Designing a minibinder for bacterial maltose O-acetyltransferase

Target sequence: MSFVRRLAYEGVLYWANRVIAKTPSHALRLAFYRTILGIKIGKGAYILMDAWFDTKGGIEIGAHSVINQKCRLDGRGGITMGSNVSLSAEVTILTADHDIQSPSFAGREKPVVIGDRVFVGTRAMILPGVTLGEGAVVAAGALVTKDVAPYTIVAGVPAKPIGERSRDLTYTLDYGRLLW

Starting binder: SEELDKMTTEEKKAKARRLIREGMEIMNNGGEVSAEAFAEVMEVGAHVMTEDFDADLMLQVMAYLKKVLSQ

In silico complex, binder last:
């Protein structure tokens, strides 16, 4: 990769995270994320202010899903998110880390997959390689280190199952904001 | 930059538009914009958007970035 192209990638991320994230026009933010960052964003999905992206691309967000303010989305290992997903404020999704047992401190990437109608509470953290089954609920502040079965509620650090969610879920999210 | 601190918002907008137009001309003729020119567009544009959001200038920056990234 040429120096100029590397600079362009860094410049694009700088703009996404420091300029676009704070732009009071939801339509323009989504246009930038789709066309410049290359994020696949479904019909009716929303990404609110102050989002942080670790890389260009690598993210798919299904229809009507909402990413609330100040979320961090690490697409390096891939994030695939279904429809009607709700990420509350300050959620962090990581898809890259290092092998602490590697003599070279090797980097590694593992995808995160989030099923339809998953709800993730404020300040929860999802670690690389985790799958959140359809309808799963992650309580606020939880650290999710392992897969969560469909319609299962998890909480805590590390997150553990604490209950089940109703499977009779028919909602479609309609989160209309013009500025945020 | 210290130079940007001395400029009015309208002067910054004019500078950003000029830099974008010059860069688009270069790229439309098969050239590449310099690292310095690219960095200037990013810096001046960011100052404008922070001071006085301008949707038309934003669209111009996006077209510029699309062209840069296609090379």
């Amino acid at each position: 990769m040429s120096f100029v192209r590397r600079l362009a990638y860094e410049g694009v991320l700088y703009w996404a995270n420091r300029v676009i994230a704070k732009t009071p026009s939801h339509a323009l933010r989504l246009a930038f994320y789709r066309t410049i960052l290359g994020i696949k964003i479904g019909k009716g999905a929303y990404i609110l202010m102050d989002a942080w992206f670790d890389t260009k691309g690598g993210i798919e967000i299904g229809a009507h899903s909402v990413i609330n303010q100040k979320c961090r989305l690490d697409g390096r290992g891939g994030i695939t998110m279904g429809s009607n997903v709700s990420l509350s404020a300050e959620v962090t999704i990581l898809t890259a880390d290092h092998d602490i047992q590697s003599p070279s401190f090797a980097g590694r990437e593992k995808p995160v997959v989030i099923g339809d109608r998953v709800f993730v509470g404020t300040r929860a953290m999802i670690l690389p390689g985790v799958t959140l089954g359809e309808g799963a609920v992650v309580a606020a502040g939880a650290l999710v280190t392992k897969d969560v079965a469909p319609y299962t509620i998890v909480a805590g650090v590390p997150a553990k199952p604490i209950g089940e969610r109703s499977r009779d879920l028919t909602y479609t999210l309609d989160y209309g904001r013009l500025l945020w | 930059s210290e130079e940007l601190d001395k400029m009015t918002t309208e002067e910054k907008k004019a500078k950003a538009r000029r830099l974008i137009r010059e860069g688009m001309e270069i790229m439309n003729n098969g050239g590449e914009v310099s690292a310095e020119a690219f960095a200037e567009v990013m810096e001046v544009g960011a100052h404008v958007m922070t001071e006085d959001f301008d949707a038309d200038l934003m669209l111009q920056v996006m077209a510029y970035l699309k062209k840069v990234l296609s090379q």

Every structure and outcome here is a computer model's prediction about the interface, and none has been measured in a lab.

1. What do A46F and L65V do to the starting binder? Predicted binding is reduced. Binder Ala46 originally grazes target Tyr14, Trp15 and Val19, while binder Leu65 rests against target Val12, Phe32 and Ile36. The mutant cannot be placed with confidence, so its contacts are unknown. Phenylalanine may crowd the first site, or valine may underfill the second.

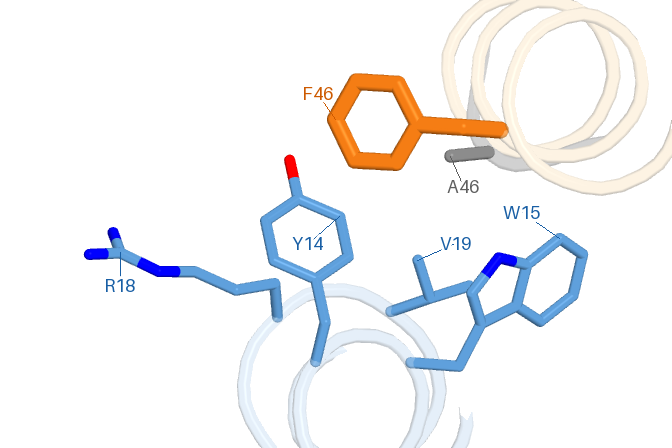
A46F near target Tyr14, Trp15, Arg18 and Val19, with the old side chain gray, the new one orange and target residues blue. Throughout, dashed lines are the polar contacts of just the one model drawn; only those that persist from model to model count as bonds in the text.

2. How does the starting binder fare with G31E and L65F? It ranks higher, and this mutant becomes the working design. Binder Phe65 keeps leucine's contacts with target Val12, Phe32 and Ile36 and adds Trp15, a plausible fit for a ring among nonpolar neighbors. Binder Met42 also gains target Gly11, and binder Phe53 gains target Ser25. Loop position 31 makes no lasting contact before or after, but neither swap can be credited alone.

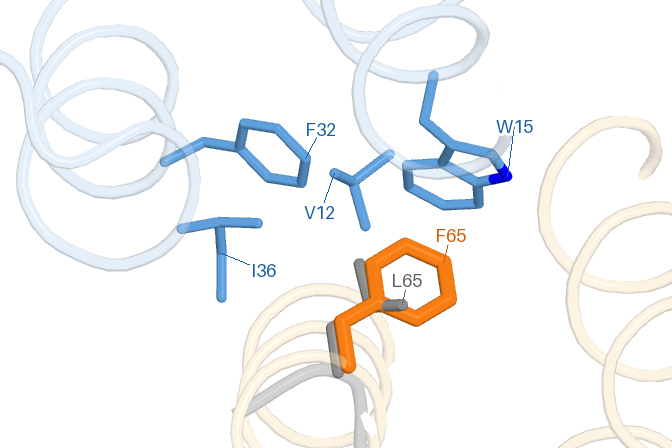
L65F among target Val12, Trp15, Phe32 and Ile36.

3. What follows from D52S, L59A and K66R? Predicted binding is weaker, and the swaps are dropped. Shortening binder Leu59 removes a light touch on target Leu28. Binder Arg66 brushes target Thr35 and Ile36, where lysine brushed only Ile36, and loop position 52 has no steady partner either way. Lost nonpolar cover may matter, though such faint contacts explain little.

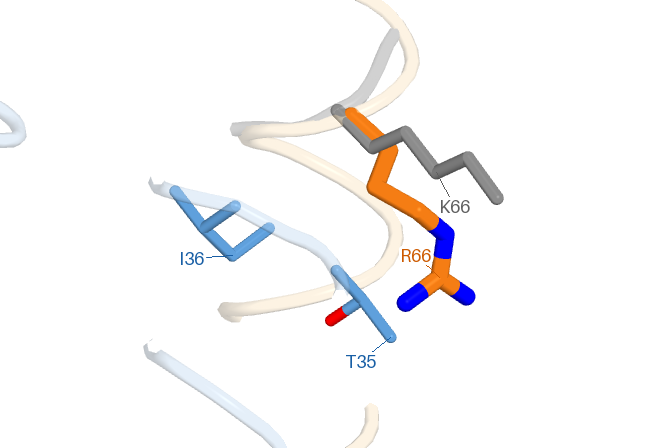
K66R beside target Thr35 and Ile36.

4. Do A39T, V48A and M49F make a difference? Predicted binding is essentially unchanged, so the working design stays. On the binder's third helix, Met49 lies against target Trp15 and Val19; phenylalanine keeps Val19 but trades Trp15 for Thr23. Binder Thr39 picks up a slight contact with target Leu7, and position 48 makes none. The gains and losses may simply cancel.

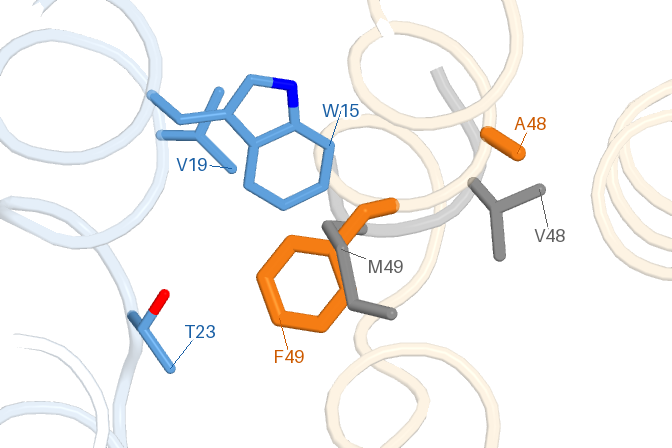
M49F and V48A, with target Trp15, Val19 and Thr23.

5. What is the effect of F38L, V48A and Y64F? The predicted effect is positive, and all three enter the working design. Binder Phe38 covered target Leu7, Ala8 and Gly11, whereas leucine covers Val4, Leu7 and Ala8. Binder Met42 now reaches target Leu7 too. Leucine may fit more comfortably against this nonpolar stretch of helix. Positions 48 and 64 have no steady target contacts, yet could contribute through the binder's own fold.

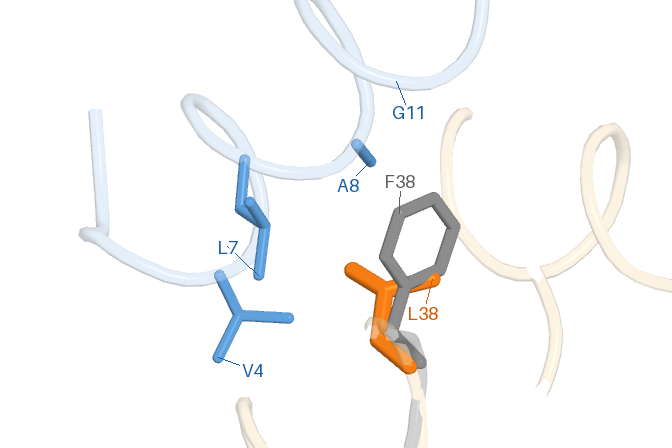
F38L against target Val4, Leu7, Ala8 and Gly11.

6. Where do L38V, F65W and L69Y leave the design? It ranks far lower, and the model finds no reliable arrangement for the complex. All three swaps alter contacting residues: binder Leu38 met target Val4, Leu7 and Ala8, binder Phe65 filled the patch around target Phe32, and binder Leu69 touched target Ala8 and hydrogen-bonded to target Arg5 through the backbone. Valine may be too short, or the larger rings too bulky for the fourth helix to settle.

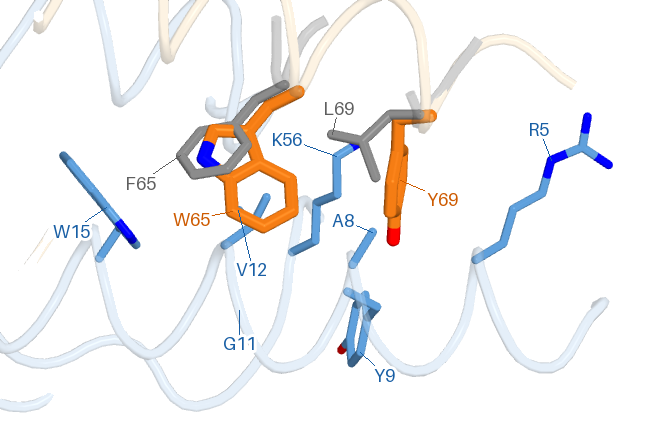
F65W and L69Y near target Arg5, Ala8, Tyr9, Val12, Trp15 and Lys56.

7. What happens with L38M, M42W and M58L? Predicted binding is much weaker. Binder Met38 keeps leucine's partners. Binder Trp42 retains methionine's contacts with target Leu7, Gly11 and Trp15, including the backbone hydrogen bond to Trp15, and adds Ala8. Binder Leu58 keeps target Ile20 and adds Leu28. These contacts do not explain the decline. Tryptophan might strain the close fit near target Gly11, but in any case more contact does not guarantee a higher rank.

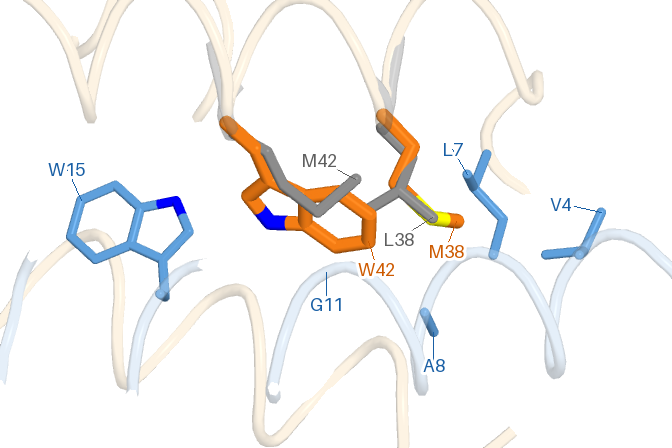
M42W and L38M along target Val4, Leu7, Ala8, Gly11 and Trp15.

8. How does the interface respond to A55S, M62F and F65R? Predicted binding is sharply reduced, and the binder shifts on the target. Binder Arg65 hydrogen-bonds to the backbone of target Ala8 and still touches Val12, but gives up Trp15, Phe32 and Ile36. It also brings a positive charge close to target Lys56, so repulsion and lost nonpolar contact are likely costs. Binder Phe62 trades target Ala31 for Trp15, and binder Ser55 loses alanine's faint touch on target Leu28; either could add to the damage.

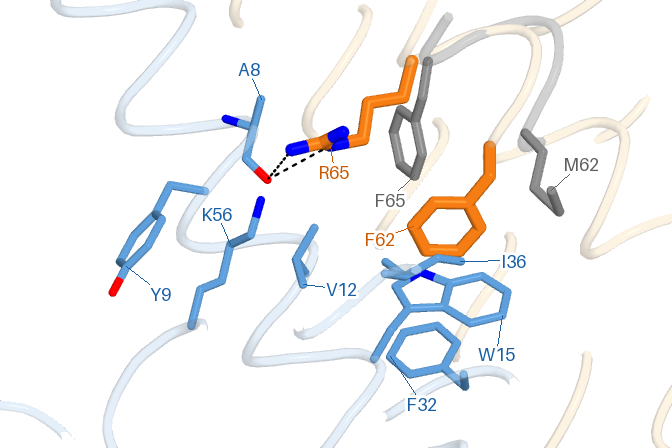
F65R and M62F near target Ala8, Val12, Trp15, Phe32, Ile36 and Lys56, with the old binder laid onto the new pose.

9. What comes of I26T, L38F and F65L? The mutant ranks lower. Two of these swaps restore starting residues: binder Phe38 exchanges target Val4 for Gly11, and binder Leu65 lets go of target Trp15. Binder Met42 also loses target Leu7, and binder Leu69 loses target Ala8. Position 26, on the second helix, has no steady target contact, though a polar threonine could disturb the fold. Any of the three might be responsible.

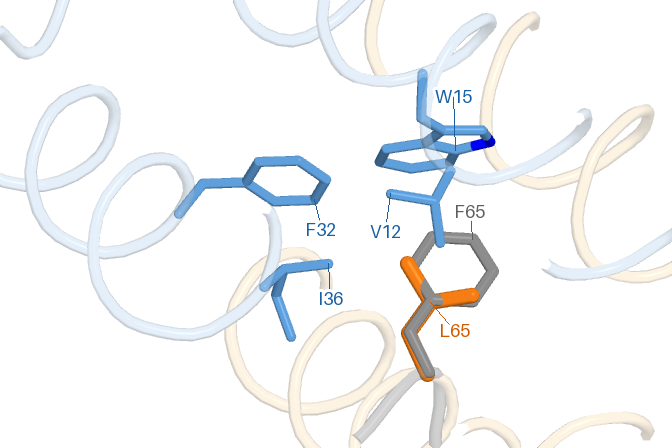
F65L with target Val12, Trp15, Phe32 and Ile36.

10. What about V33I and H47R? Predicted binding is improved, and the pair joins the working design. Binder Ile33, in a loop, skims target Val4 just as valine did. Position 47, on the third helix, has no lasting partner as histidine or arginine, and binder Met42 actually loses its nonpolar contact with target Trp15. The contacts leave the gain unexplained; arginine's greater tendency to form helices is one possibility.

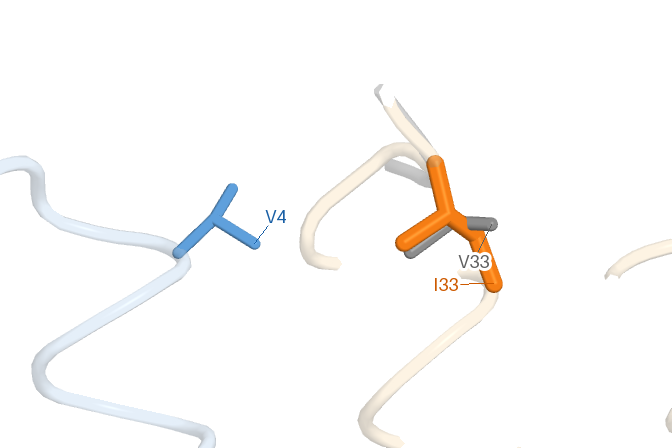
V33I next to target Val4.

11. How do M49F and S70A compare with the working design? Their predicted effect is negative. Binder Met49 now rests on target Trp15, and phenylalanine leaves it for Val19 and Thr23. Binder Thr50 gains target Val19 and binder Leu69 gains target Val12, while position 70 stays out of contact. The new contacts may not make up for leaving Trp15, although a similar trade came without a net cost in mutant 4.

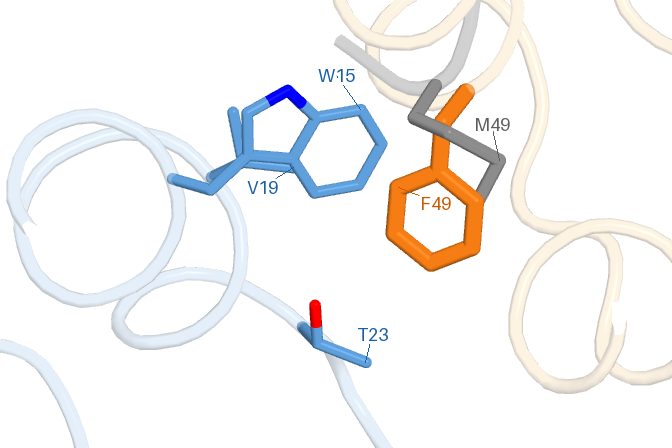
M49F beside target Trp15, Val19 and Thr23.

12. Do G23A, D52S and F65L change the picture? The mutant ranks about level and is not adopted. Binder Leu65 keeps target Val12, Phe32 and Ile36 but loses Trp15. Meanwhile binder Met42 moves from target Leu7 to Val12 and Trp15, and binder Leu69 gains target Val12, which may compensate. Binder positions 23 and 52 make no steady contact. Evidently position 65 can do without a ring in this combination.

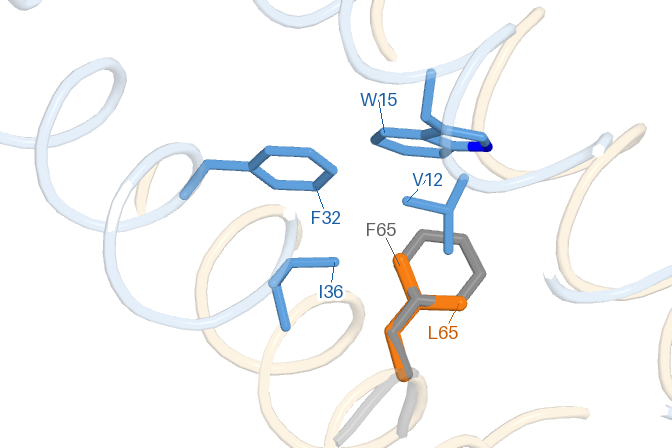
F65L amid target Val12, Trp15, Phe32 and Ile36.

13. What if F65L is paired with V41T? Predicted binding is again about unchanged, and the working design stands. Binder position 41 has no steady target partner with either side chain, and binder Leu65 holds the same three partners without target Trp15. Binder Met49 moves from target Trp15 to Val19, and binder Met62 loses target Ile36. Two level results suggest that leucine covers this patch nearly as well as phenylalanine, which cautions against crediting L65F alone for mutant 2.

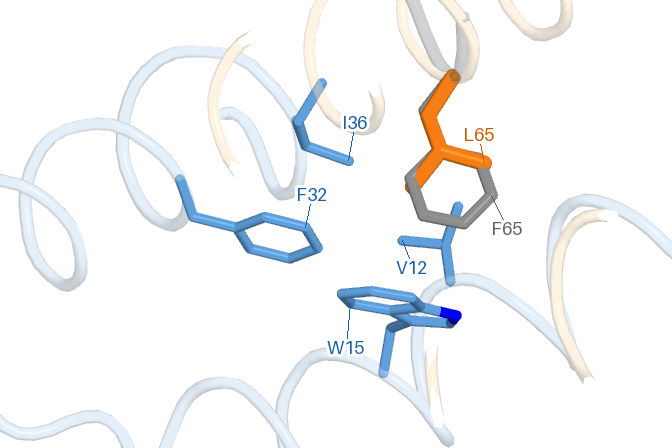
F65L facing target Val12, Trp15, Phe32 and Ile36.

14. What results from M49F with K66R? Predicted binding is weaker. Binder position 66 lies against target Ile36 as either lysine or arginine, both of which offer a nonpolar stem beneath a charged tip. Binder Phe49 again exchanges target Trp15 for Val19 and Thr23. Binder Met42 regains target Trp15 without rescuing the mutant. Suspicion falls on M49F, though K66R also appeared in the lower-ranked mutant 3.

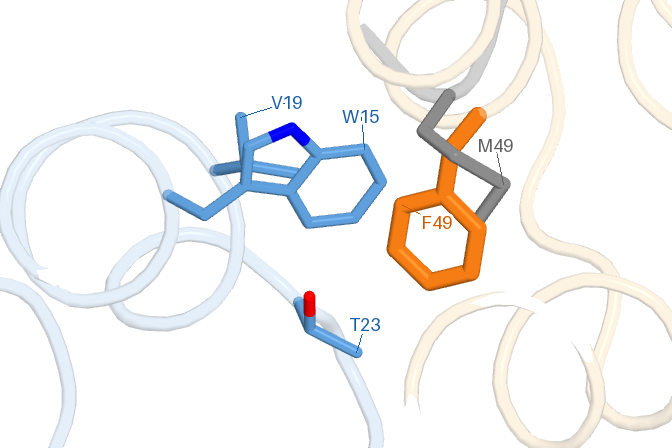
M49F near target Trp15, Val19 and Thr23.

15. And N28D together with M49F? This mutant ranks lower. Binder position 28, on the second helix, gains a negative charge but has no steady target contact in either form. Binder Phe49 makes its familiar move from target Trp15 to Val19 and Thr23, and binder Thr50 picks up target Val19. The same pattern with different companion swaps strengthens the inference that phenylalanine suits this working design less well than flexible methionine.

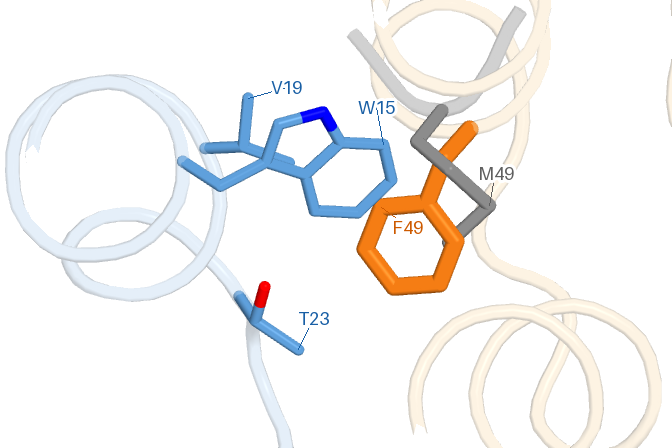
M49F shown with target Trp15, Val19 and Thr23.

16. How do A39L and L69M play out? Predicted binding is reduced. Binder Leu39 turns alanine's glancing contact with target Leu7 into a firm one, while binder Met42 loses Leu7 and regains target Trp15. Binder Leu69 lightly touched target Arg5, Ala8, Val12, Ile36 and Lys56; methionine settles against Ala8, Tyr9, Val12 and Lys56. The fuller contacts offer no clear reason for the drop, though Leu39 may be displacing its neighbor Met42.

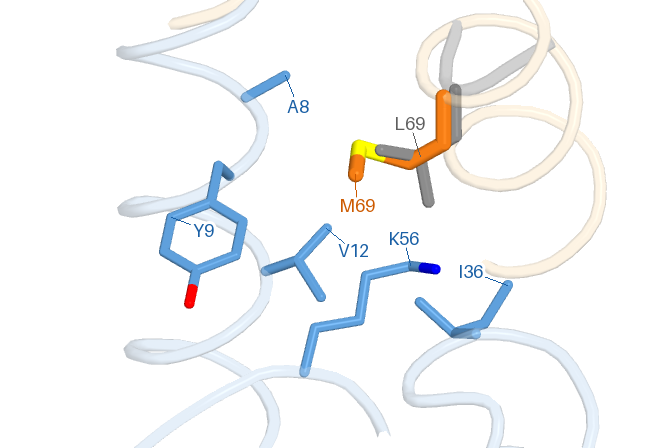
L69M among target Ala8, Tyr9, Val12, Ile36 and Lys56.

17. What does A39T do alongside M49F? The predicted effect is negative, and the pair is dropped. Binder Thr39 only brushes target Leu7, as alanine does, while binder Phe49 leaves target Trp15 for Val19 and Thr23. Both swaps were in the level-ranking mutant 4, so their cost seems to depend on the rest of the binder. Methionine touched both Trp15 and Val19 then, but only Trp15 now, so phenylalanine may be forcing a larger rearrangement.

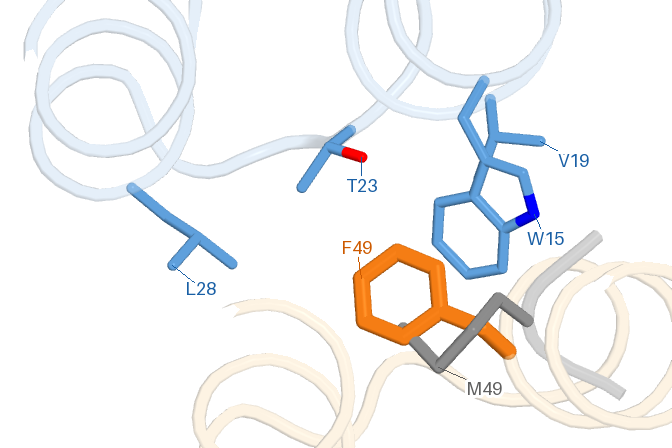
M49F with target Trp15, Val19, Thr23 and Leu28.

The best design overall is mutant 10, which carries G31E, V33I, F38L, H47R, V48A, Y64F and L65F. It ranks far higher than the starting binder, and its interface is predicted with confidence.

Final binder: SEELDKMTTEEKKAKARRLIREGMEIMNNGEEISAEALAEVMEVGARAMTEDFDADLMLQVMAFFKKVLSQ

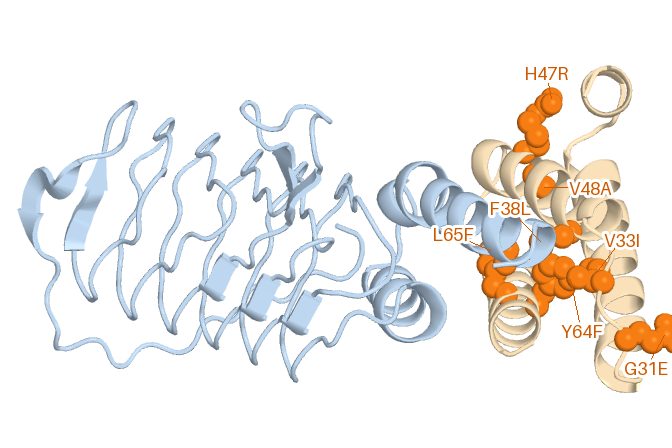
The whole final complex, with the target pale blue, the binder pale orange and side chains that differ from the start as orange spheres.

The predictions favor a largely nonpolar face built from the binder's third and fourth helices and the loop between them. On the third helix, Ala35 meets target Phe3, Leu38 covers target Leu7 and Ala8, and Met42 lies over target Leu7 and Gly11, with a backbone hydrogen bond to Trp15. Target Trp15 is the hub, surrounded by binder Ala46, Met49, Met58, Val61 and Phe65. Binder Phe53, in the loop, covers target Thr23, Pro24, Ser25 and Leu28. On the fourth helix, Met58 also reaches target Ile20, while Met62, Phe65 and the stem of Lys66 share the patch formed by target Val12, Ala31, Phe32 and Ile36.

The favored side chains are leucine at binder position 38, methionine at 42, 49, 58 and 62, a small residue at 46, and phenylalanine or leucine at 65. The predictions argue against a positive charge at 65 near target Lys56, against phenylalanine at 49 in the final design, and against extra bulk at 42, 46, 62, 65 or 69. Every swap was tested in company, so these preferences remain inferences, and additional contacts alone are a poor guide to stronger predicted binding.